Side-chain requirements of a minibinder for a mite fatty acid-binding protein

A binder that covers exposed nonpolar side chains must fit them closely, while compensating any polar group that it takes away from water. This was the problem posed by the fatty acid-binding protein of Lepidoglyphus destructor, where the site combined a largely hydrophobic helical surface with neighbouring loops that offered hydroxyl and backbone groups. The starting design was a 68-residue minibinder with two helices. Every structure and every statement about binding below came from computation, not measurement.

Target sequence: MANIAGQYKLDKSENFDQFLDKLGVGFLVKTAAKTVKPTLEVAVDGDTYIFRSLSTFKNTEIKFKLGEEFEEDRADGKRVKTVIVKDGDNKFVQTQYGDKEVKVVREFKGDEVEVTASVDGVTSVRPYKRA

Starting binder sequence: QQEEDMSIEEIKREIRRSIKEIITILRRMRAAARRKGGGEEISELAEFLIVLLRVLARLLRMLKRAQQ

Predicted structure:
């Protein structure tokens, strides 16, 4: 995978409301998340990655190094410890540890990044395409 | 999709959260109105404000039903 940096716009969303239900987000967050089409912005600065989710509802940012634990705010309102590692050349595997373990896999496929989020056996697939 | 059986306490909490978010959007619209070229941002924020108001209206109806 050459350069993953850039902006990707949400293209499709499958099973996302069931994922949000299982995660335990409130009615407002669930409705807002179903309404907006966020942009994923990816930047790479040396060994540091910056992933931003940009939307009318909320802008979020995580800044991380592979394999190093960091803390982030999760959509259910909890602050969780997270580690992101690579699986092969083009997959970033994010594990959020907390009362529920959430796995978010981002697979970069050139013009597309496929985001797969899982909690307690429920999986959502949301492909983004380069903007 | 599927409305859960929300408790009265949960409905009230979501109403308060919705009001806070509505106020936040209104503040962002006011700030955008002071900037050159803010009209597109105001339009986008207004569209989302309508979504939030519909959420609030729905929560108020749910609360009314739960208190019968």
């Amino acid at each position: 995978m050459a350069n993953i940096a850039g902006q990707y716009k949400l293209d499709k969303s499958e099973n996302f409301d069931q994922f949000l239900d299982k995660l335990g987000v409130g009615f407002l967050v669930k409705t807002a998340a179903k309404t907006v089409k966020p942009t994923l912005e990816v930047a790479v600065d040396g060994d540091t990655y910056i992933f931003r989710s940009l939307s009318t509802f909320k802008n979020t940012e995580i800044k991380f190094k592979l394999g190093e634990e960091f803390e982030e705010d999760r959509a259910d309102g909890k602050r969780v410890k997270t580690v992101i590692v690579k699986d092969g050349d083009n997959k970033f595997v994010q594990t959020q540890y907390g009362d529920k373990e959430v796995k978010v896999v981002r697979e970069f496929k050139g013009d597309e990044v496929e985001v797969t989020a899982s909690v307690d056996g429920v999986t959502s697939v949301r492909p983004y395409k380069r903007a | 999709q599927q409305e859960e059986d929300m408790s009265i306490e949960e409905i009230k909490r979501e109403i308060r959260r919705s009001i806070k978010e509505i106020i936040t959007i209104l503040r962002r619209m006011r700030a955008a109105a002071r900037r050159k070229g803010g009209g597109e941002e105001i339009s986008e924020l207004a569209e989302f404000l309508i979504v939030l108001l519909r959420v609030l209206a729905r929560l108020l109806r749910m609360l009314k039903r739960a208190q019968q």

In the starting model, the binder's first helix ran past target Gly26, Phe27, Leu28, Thr56 and Phe57, with binder Glu14 hydrogen-bonded to the backbone of target Phe27 and Leu28. The second helix shared much of this surface and also reached target Thr31, Ala32, Thr35 and Val36. All mutations were in the binder, and each variant was compared with the parent sequence, meaning the best design up to that point.

(1) V51I was predicted to destabilize the complex severely. Binder Val51, in the second helix, had rested against target Thr35, whereas the isoleucine variant could not be placed on the target with confidence. Isoleucine is only one methylene larger, which suggested that this contact had little room to spare.

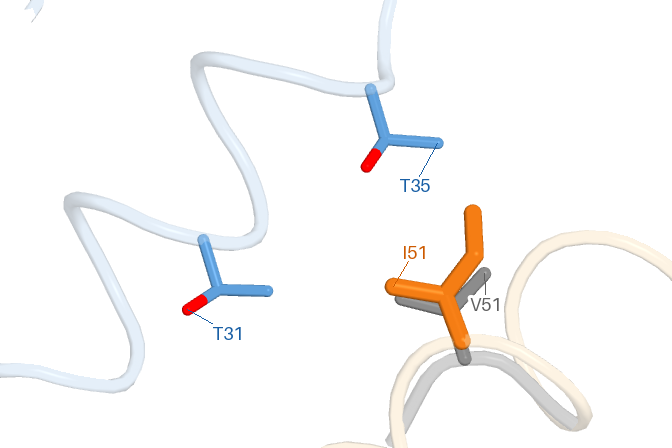
V51I beside target Thr31 and Thr35, with the old side chain in gray, the new one in orange and target residues in blue. Here and below, any dashes link polar atoms that lie close in one sampled model; some don't hold up in repeat predictions, and the text doesn't count them.

(2) E21Y left the predicted stability essentially unchanged. Binder Glu21, in the first helix, lay against target Leu28 and Phe57, and tyrosine kept the same partners. An aromatic ring would seem better suited to these nonpolar neighbours than a carboxylate, but no advantage appeared here, and the parent was retained.

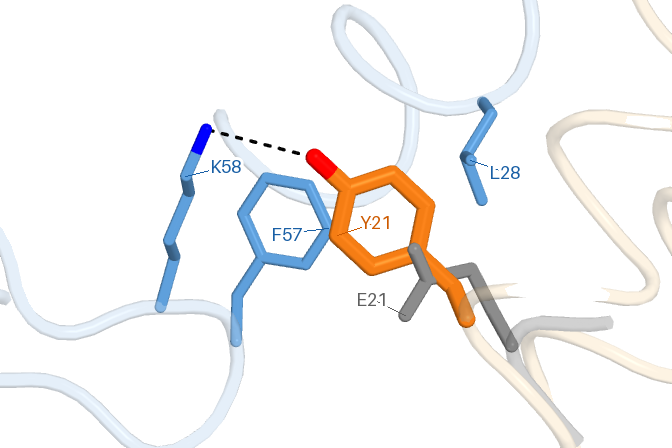
E21Y with target Leu28, Phe57 and Lys58.

(3) Together, Q1S and F48L were predicted to destabilize the complex, and no reliable binding geometry emerged. Binder Gln1, at the N-terminus, had no persistent target contact, while Phe48 in the second helix spanned target Ala32, Val36, Thr56 and Phe57. Shrinking that ring to leucine was the more plausible cause, although this variant did not separate the mutations.

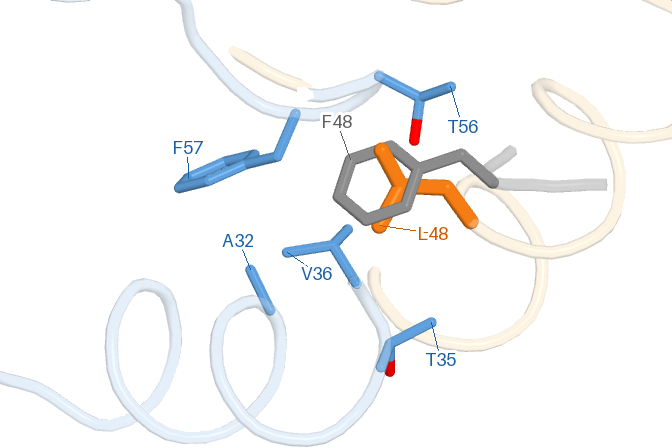
F48L among target Ala32, Thr35, Val36, Thr56 and Phe57.

(4) For R28K, the prediction was a large destabilization. Binder Arg28, in the first helix, had donated a hydrogen bond to the backbone of target Thr56; with lysine, the binder's position became uncertain. Since both residues are positively charged, the reach and hydrogen-bonding geometry of the guanidinium group probably mattered more than charge alone.

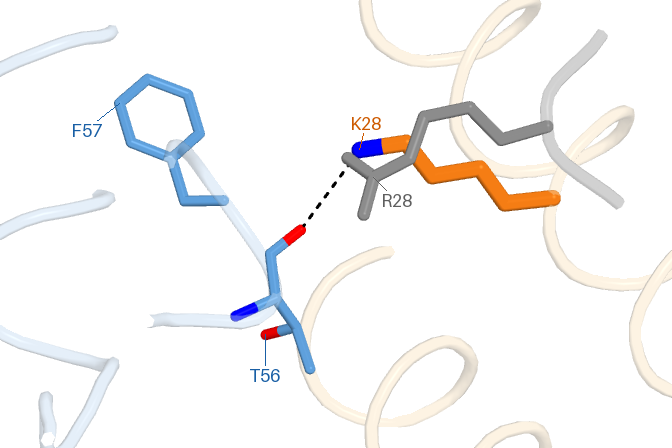
R28K next to target Thr56 and Phe57.

(5) R58M was predicted to destabilize the complex greatly. Binder Arg58, in the second helix, had lain against target Phe27, and the methionine variant gave no dependable model of the interface. Arginine can lay its flat, charged end over an aromatic ring while staying partly hydrated, a combination that methionine presumably could not replace.

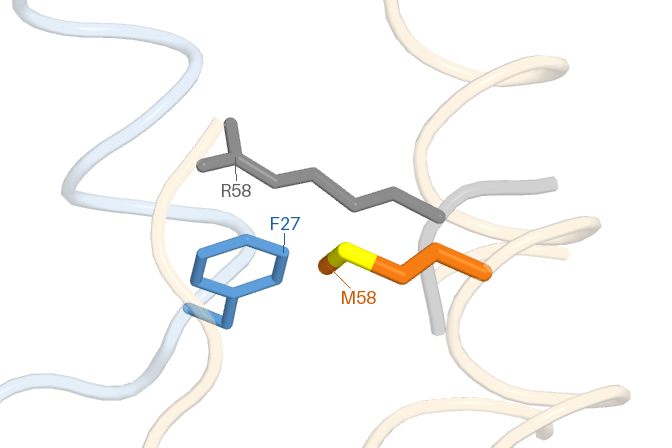
R58M beside target Phe27.

(6) The pair L45Y and L59K brought a severe predicted destabilization, leaving the arrangement of the two proteins unresolved. In the binder's second helix, Leu45 had only grazed target Thr56, and Leu59 had packed against target Phe27. Tyrosine may have crowded the target loop, or lysine may have brought charge into a nonpolar contact; the two effects could not be distinguished.

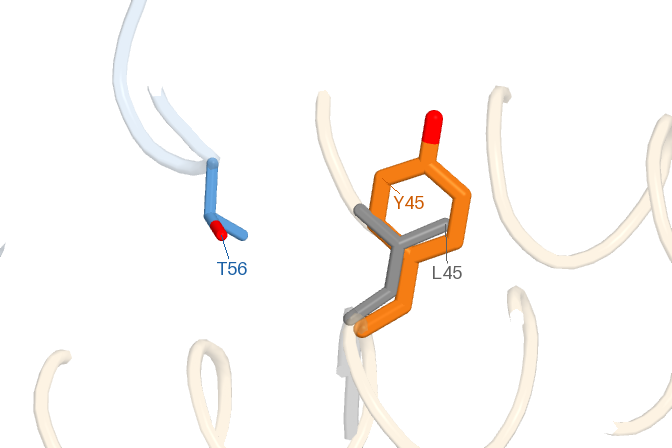
L45Y near target Thr56, with the variant superimposed on the earlier design's pose.

(7) V55A was predicted to destabilize the complex. Binder Val55, in the second helix, had fitted against target Phe27, Leu28 and Thr31, and the alanine variant lacked a well-defined binding mode. Removing the two methyl groups probably left a gap against the target helix.

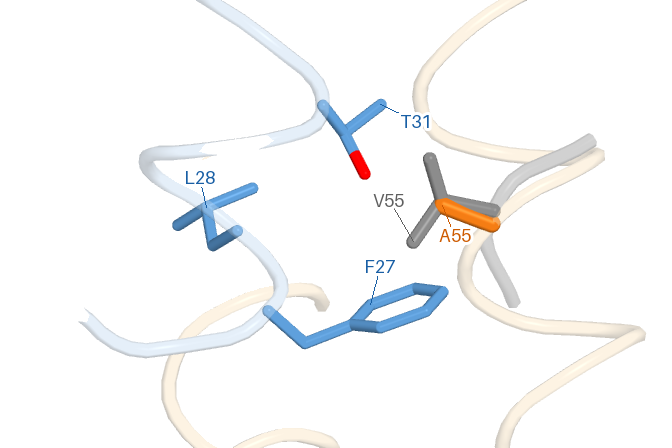
V55A facing target Phe27, Leu28 and Thr31.

(8) Combining E21Y with A66V neither stabilized nor destabilized the modelled complex appreciably. Binder Tyr21 again took over the contacts of glutamate with target Leu28 and Phe57, while position 66, late in the second helix, made no lasting contact as either residue. Binder Arg28 and Leu45 gained packing against target Thr56, but without evident benefit, so neither mutation was kept.

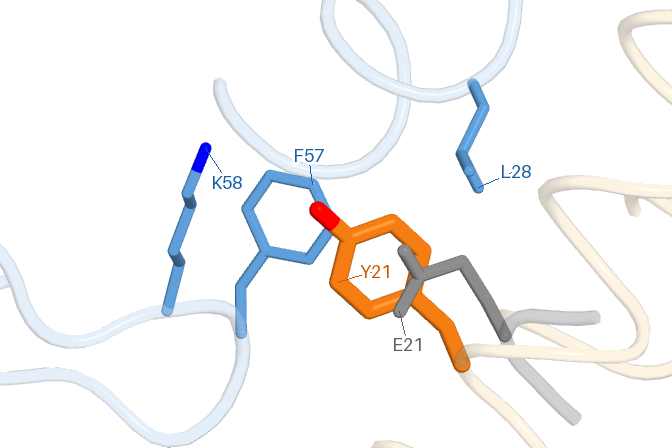
E21Y alongside target Leu28, Phe57 and Lys58.

(9) With F48W, the complex was predicted to be destabilized. The parent's phenylalanine had bridged target Ala32 and Val36 on one side and Thr56 and Phe57 on the other, but no trustworthy placement was found with tryptophan. The larger indole probably fitted this space poorly, so aromatic character alone appeared insufficient.

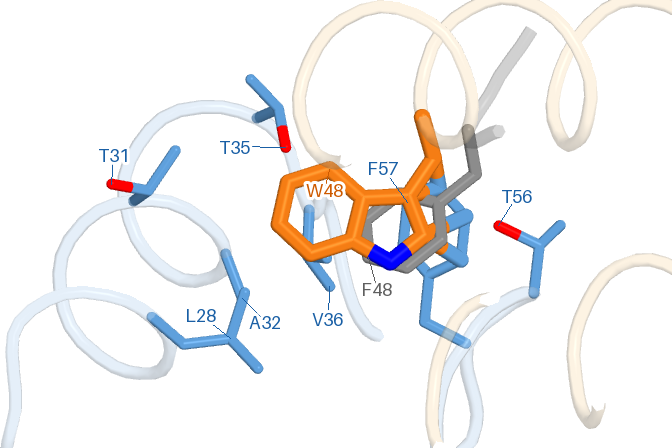
F48W surrounded by target Leu28, Thr31, Ala32, Thr35, Val36, Thr56 and Phe57.

(10) R17L with F48L produced little net change in predicted stability. In the binder's first helix, Arg17 had packed against target Leu28, which Leu17 only brushed. Binder Leu48 retained target Thr56 and Phe57 but no longer reached Ala32 or Val36. Elsewhere, binder Leu52 met target Leu28, while binder Met6 and Val51 lost target Phe27 and Thr35, respectively. Opposing effects may have cancelled, and the starting design remained the parent.

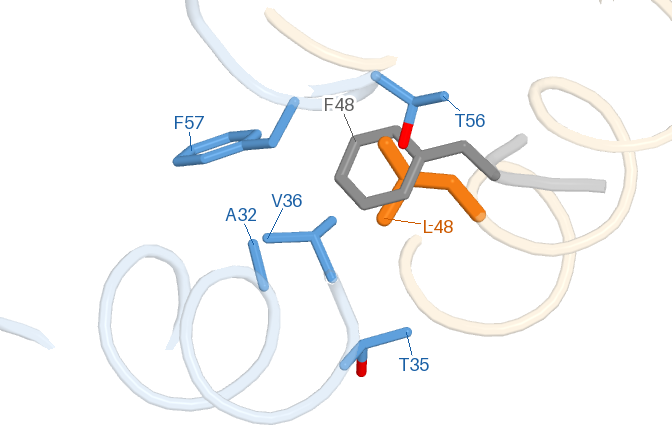
F48L with target Ala32, Thr35, Val36, Thr56 and Phe57.

(11) S18Y and E21Y together were predicted to destabilize the complex sharply, and the interface could no longer be modelled reliably. Binder Ser18, in the first helix, had made only marginal contact with target Leu28, beside Glu21 on target Leu28 and Phe57. Because E21Y alone had been neutral, the added ring at position 18 probably caused crowding, either against the target or against Tyr21.

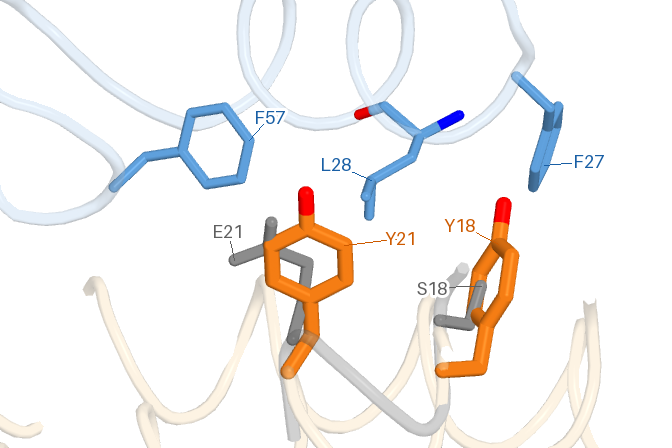
S18Y and E21Y near target Phe27, Leu28 and Phe57.

(12) R17L alone was predicted to stabilize the complex greatly, and this variant became the parent sequence. The contacts did not explain the gain, since leucine touched target Leu28 less than arginine had. Removing a charge beside a hydrophobic patch may have lowered the cost of shedding water. The result also implied that F48L had offset this benefit in variant 10.

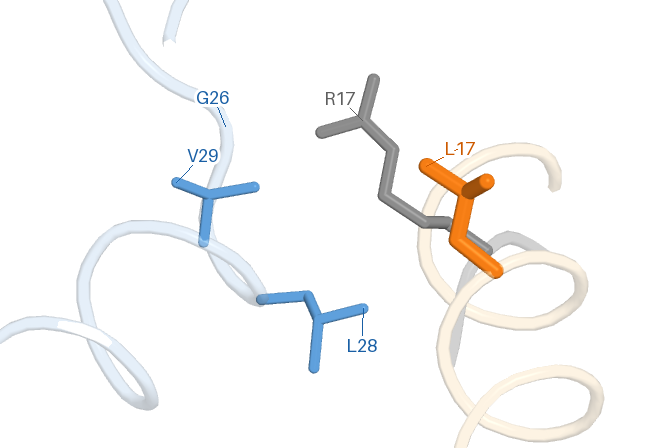
R17L beside target Gly26, Leu28 and Val29.

(13) Adding E3P and E21Y was predicted to stabilize the complex further, and both joined R17L in the parent sequence. In the binder's N-terminal loop, Pro3 lay against target Phe27, as Glu3 had in the preceding parent, while Tyr21 kept target Leu28 and Phe57. Binder Leu17 and Ser18 now packed against target Leu28, and binder Arg28 gained a hydrogen bond to the backbone of target Ser55. Replacing two carboxylates with less polar rings plausibly suited this surface. E21Y had been neutral in the starting design, but the gain could have come from proline, from tyrosine in its new setting, or from both.

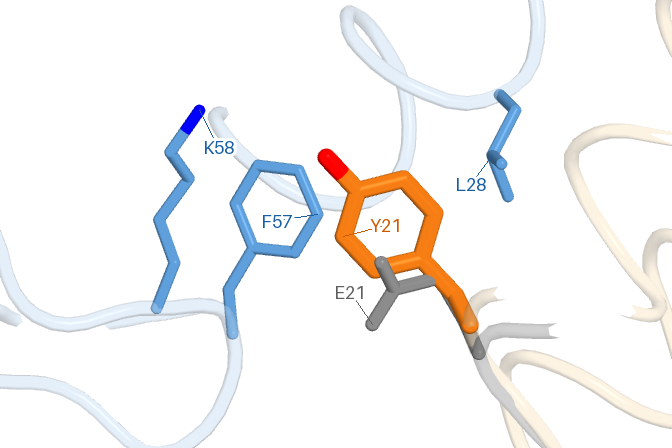
E21Y against target Leu28, Phe57 and Lys58.

(14) S18A with T24Q made no appreciable difference to the predicted stability, and neither was adopted. Alanine preserved the packing of binder Ser18 against target Leu28, suggesting that the hydroxyl was dispensable. Position 24, also in the first helix, had no regular target partner before or after.

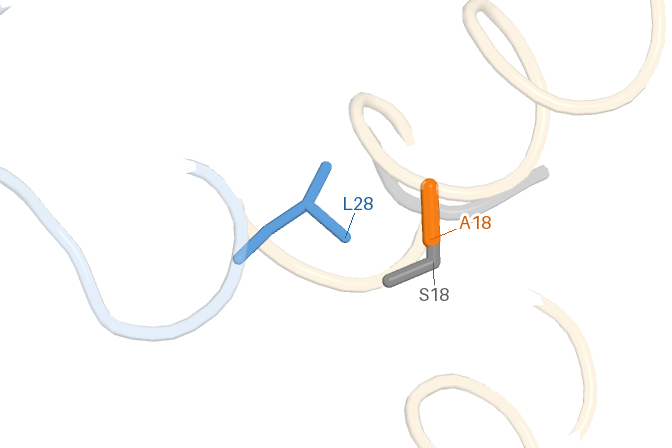
S18A next to target Leu28.

(15) The complex was predicted to be about as stable with I11L as without it. Neither isomer at this first-helix position engaged the target consistently. Binder Leu59 lost its contact with target Phe27 at no apparent cost, and the parent was retained.

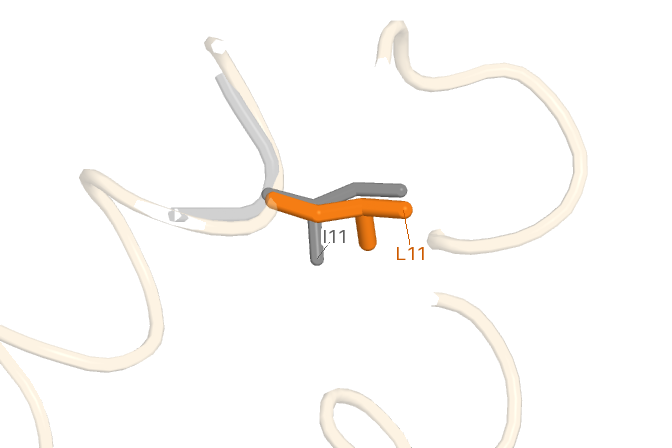
I11L, with no target residue close enough to be drawn.

(16) L26R and E44A were jointly neutral for the predicted stability and were not carried forward. Binder position 26, in the first helix, stayed out of the interface, and position 44, in the second, skimmed target Thr56 as either glutamate or alanine. Such peripheral placement probably explained why the changes in charge were tolerated.

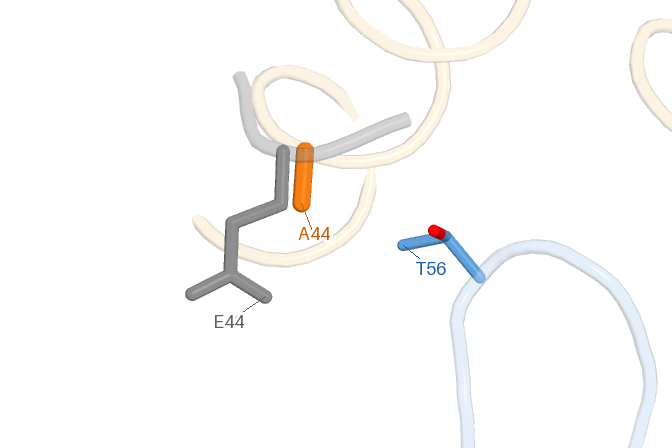
E44A near target Thr56.

(17) Introducing G39A and L60Q left the modelled complex about as stable as before, so the parent stood. Neither of these second-helix positions had a sustained target contact in either sequence. Binder Glu14 ceased to pack against target Phe27, although its backbone hydrogen bonds persisted and may have been the more useful interaction.

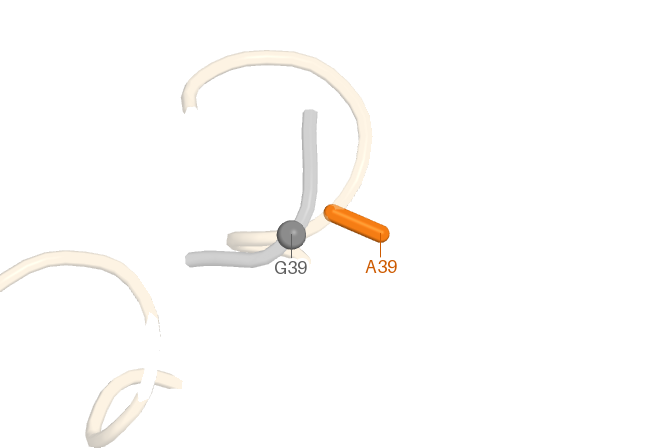
G39A, with no target residue near enough to appear.

(18) S18A on its own had no discernible effect on the predicted stability and was not retained. Alanine met target Leu28 just as serine did. Taken with variants 11 and 14, this suggested that binder position 18 needed a small side chain rather than a polar one.

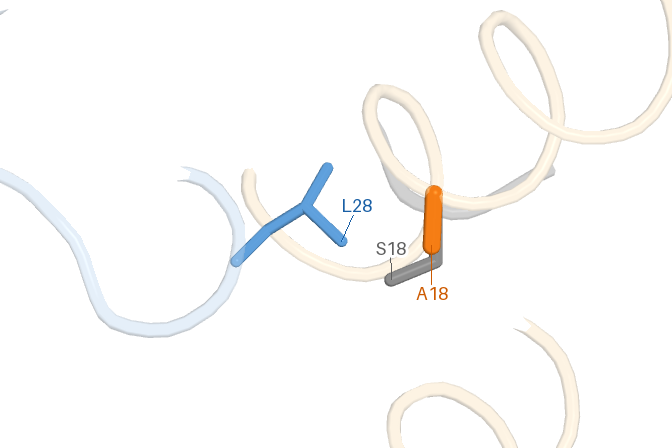
S18A beside target Leu28.

The best design overall was variant 13, carrying E3P, R17L and E21Y. Its interface was modelled with confidence, and the complex was predicted to be far more stable than that of the starting design.

Final binder sequence: QQPEDMSIEEIKREIRLSIKYIITILRRMRAAARRKGGGEEISELAEFLIVLLRVLARLLRMLKRAQQ

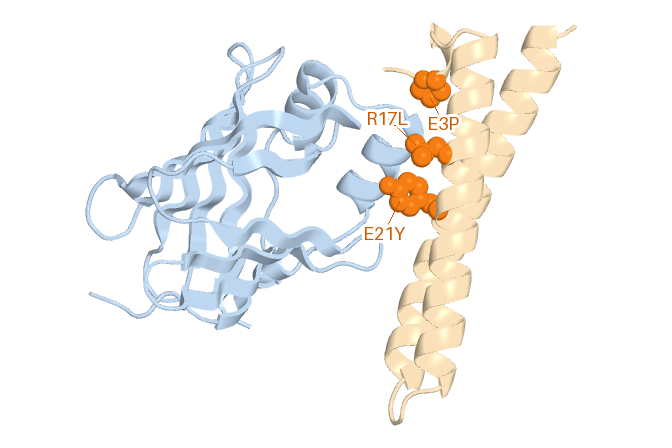
The whole final complex, with the target in pale blue, the binder in pale orange and the side chains that differ from the start as orange spheres.

The predictions favored closely fitted nonpolar cover for target Phe27, Leu28 and Phe57. Leucine at binder position 17 gave the clearest gain, with a further benefit from Pro3 and Tyr21 introduced together, and position 18 was best kept small. In the binder's second helix, Phe48 suited the space between the target's helix and its Thr56 loop, Val51 suited target Thr35, and Val55 suited target Phe27, Leu28 and Thr31. Binder Leu45 and Leu59 added packing, although their individual importance was unresolved.

The favored design also kept charged residues with specific roles: binder Arg28 bonded to the backbone of target Ser55 and Thr56, and binder Arg58 lay against target Phe27. Binder Glu14 bonded to the backbone of target Phe27 and Leu28, but was never varied. The predictions argued against replacing Arg28 or Arg58 with superficially similar residues, enlarging positions 18 or 51, shrinking position 55, or exchanging Phe48 for a smaller or larger side chain.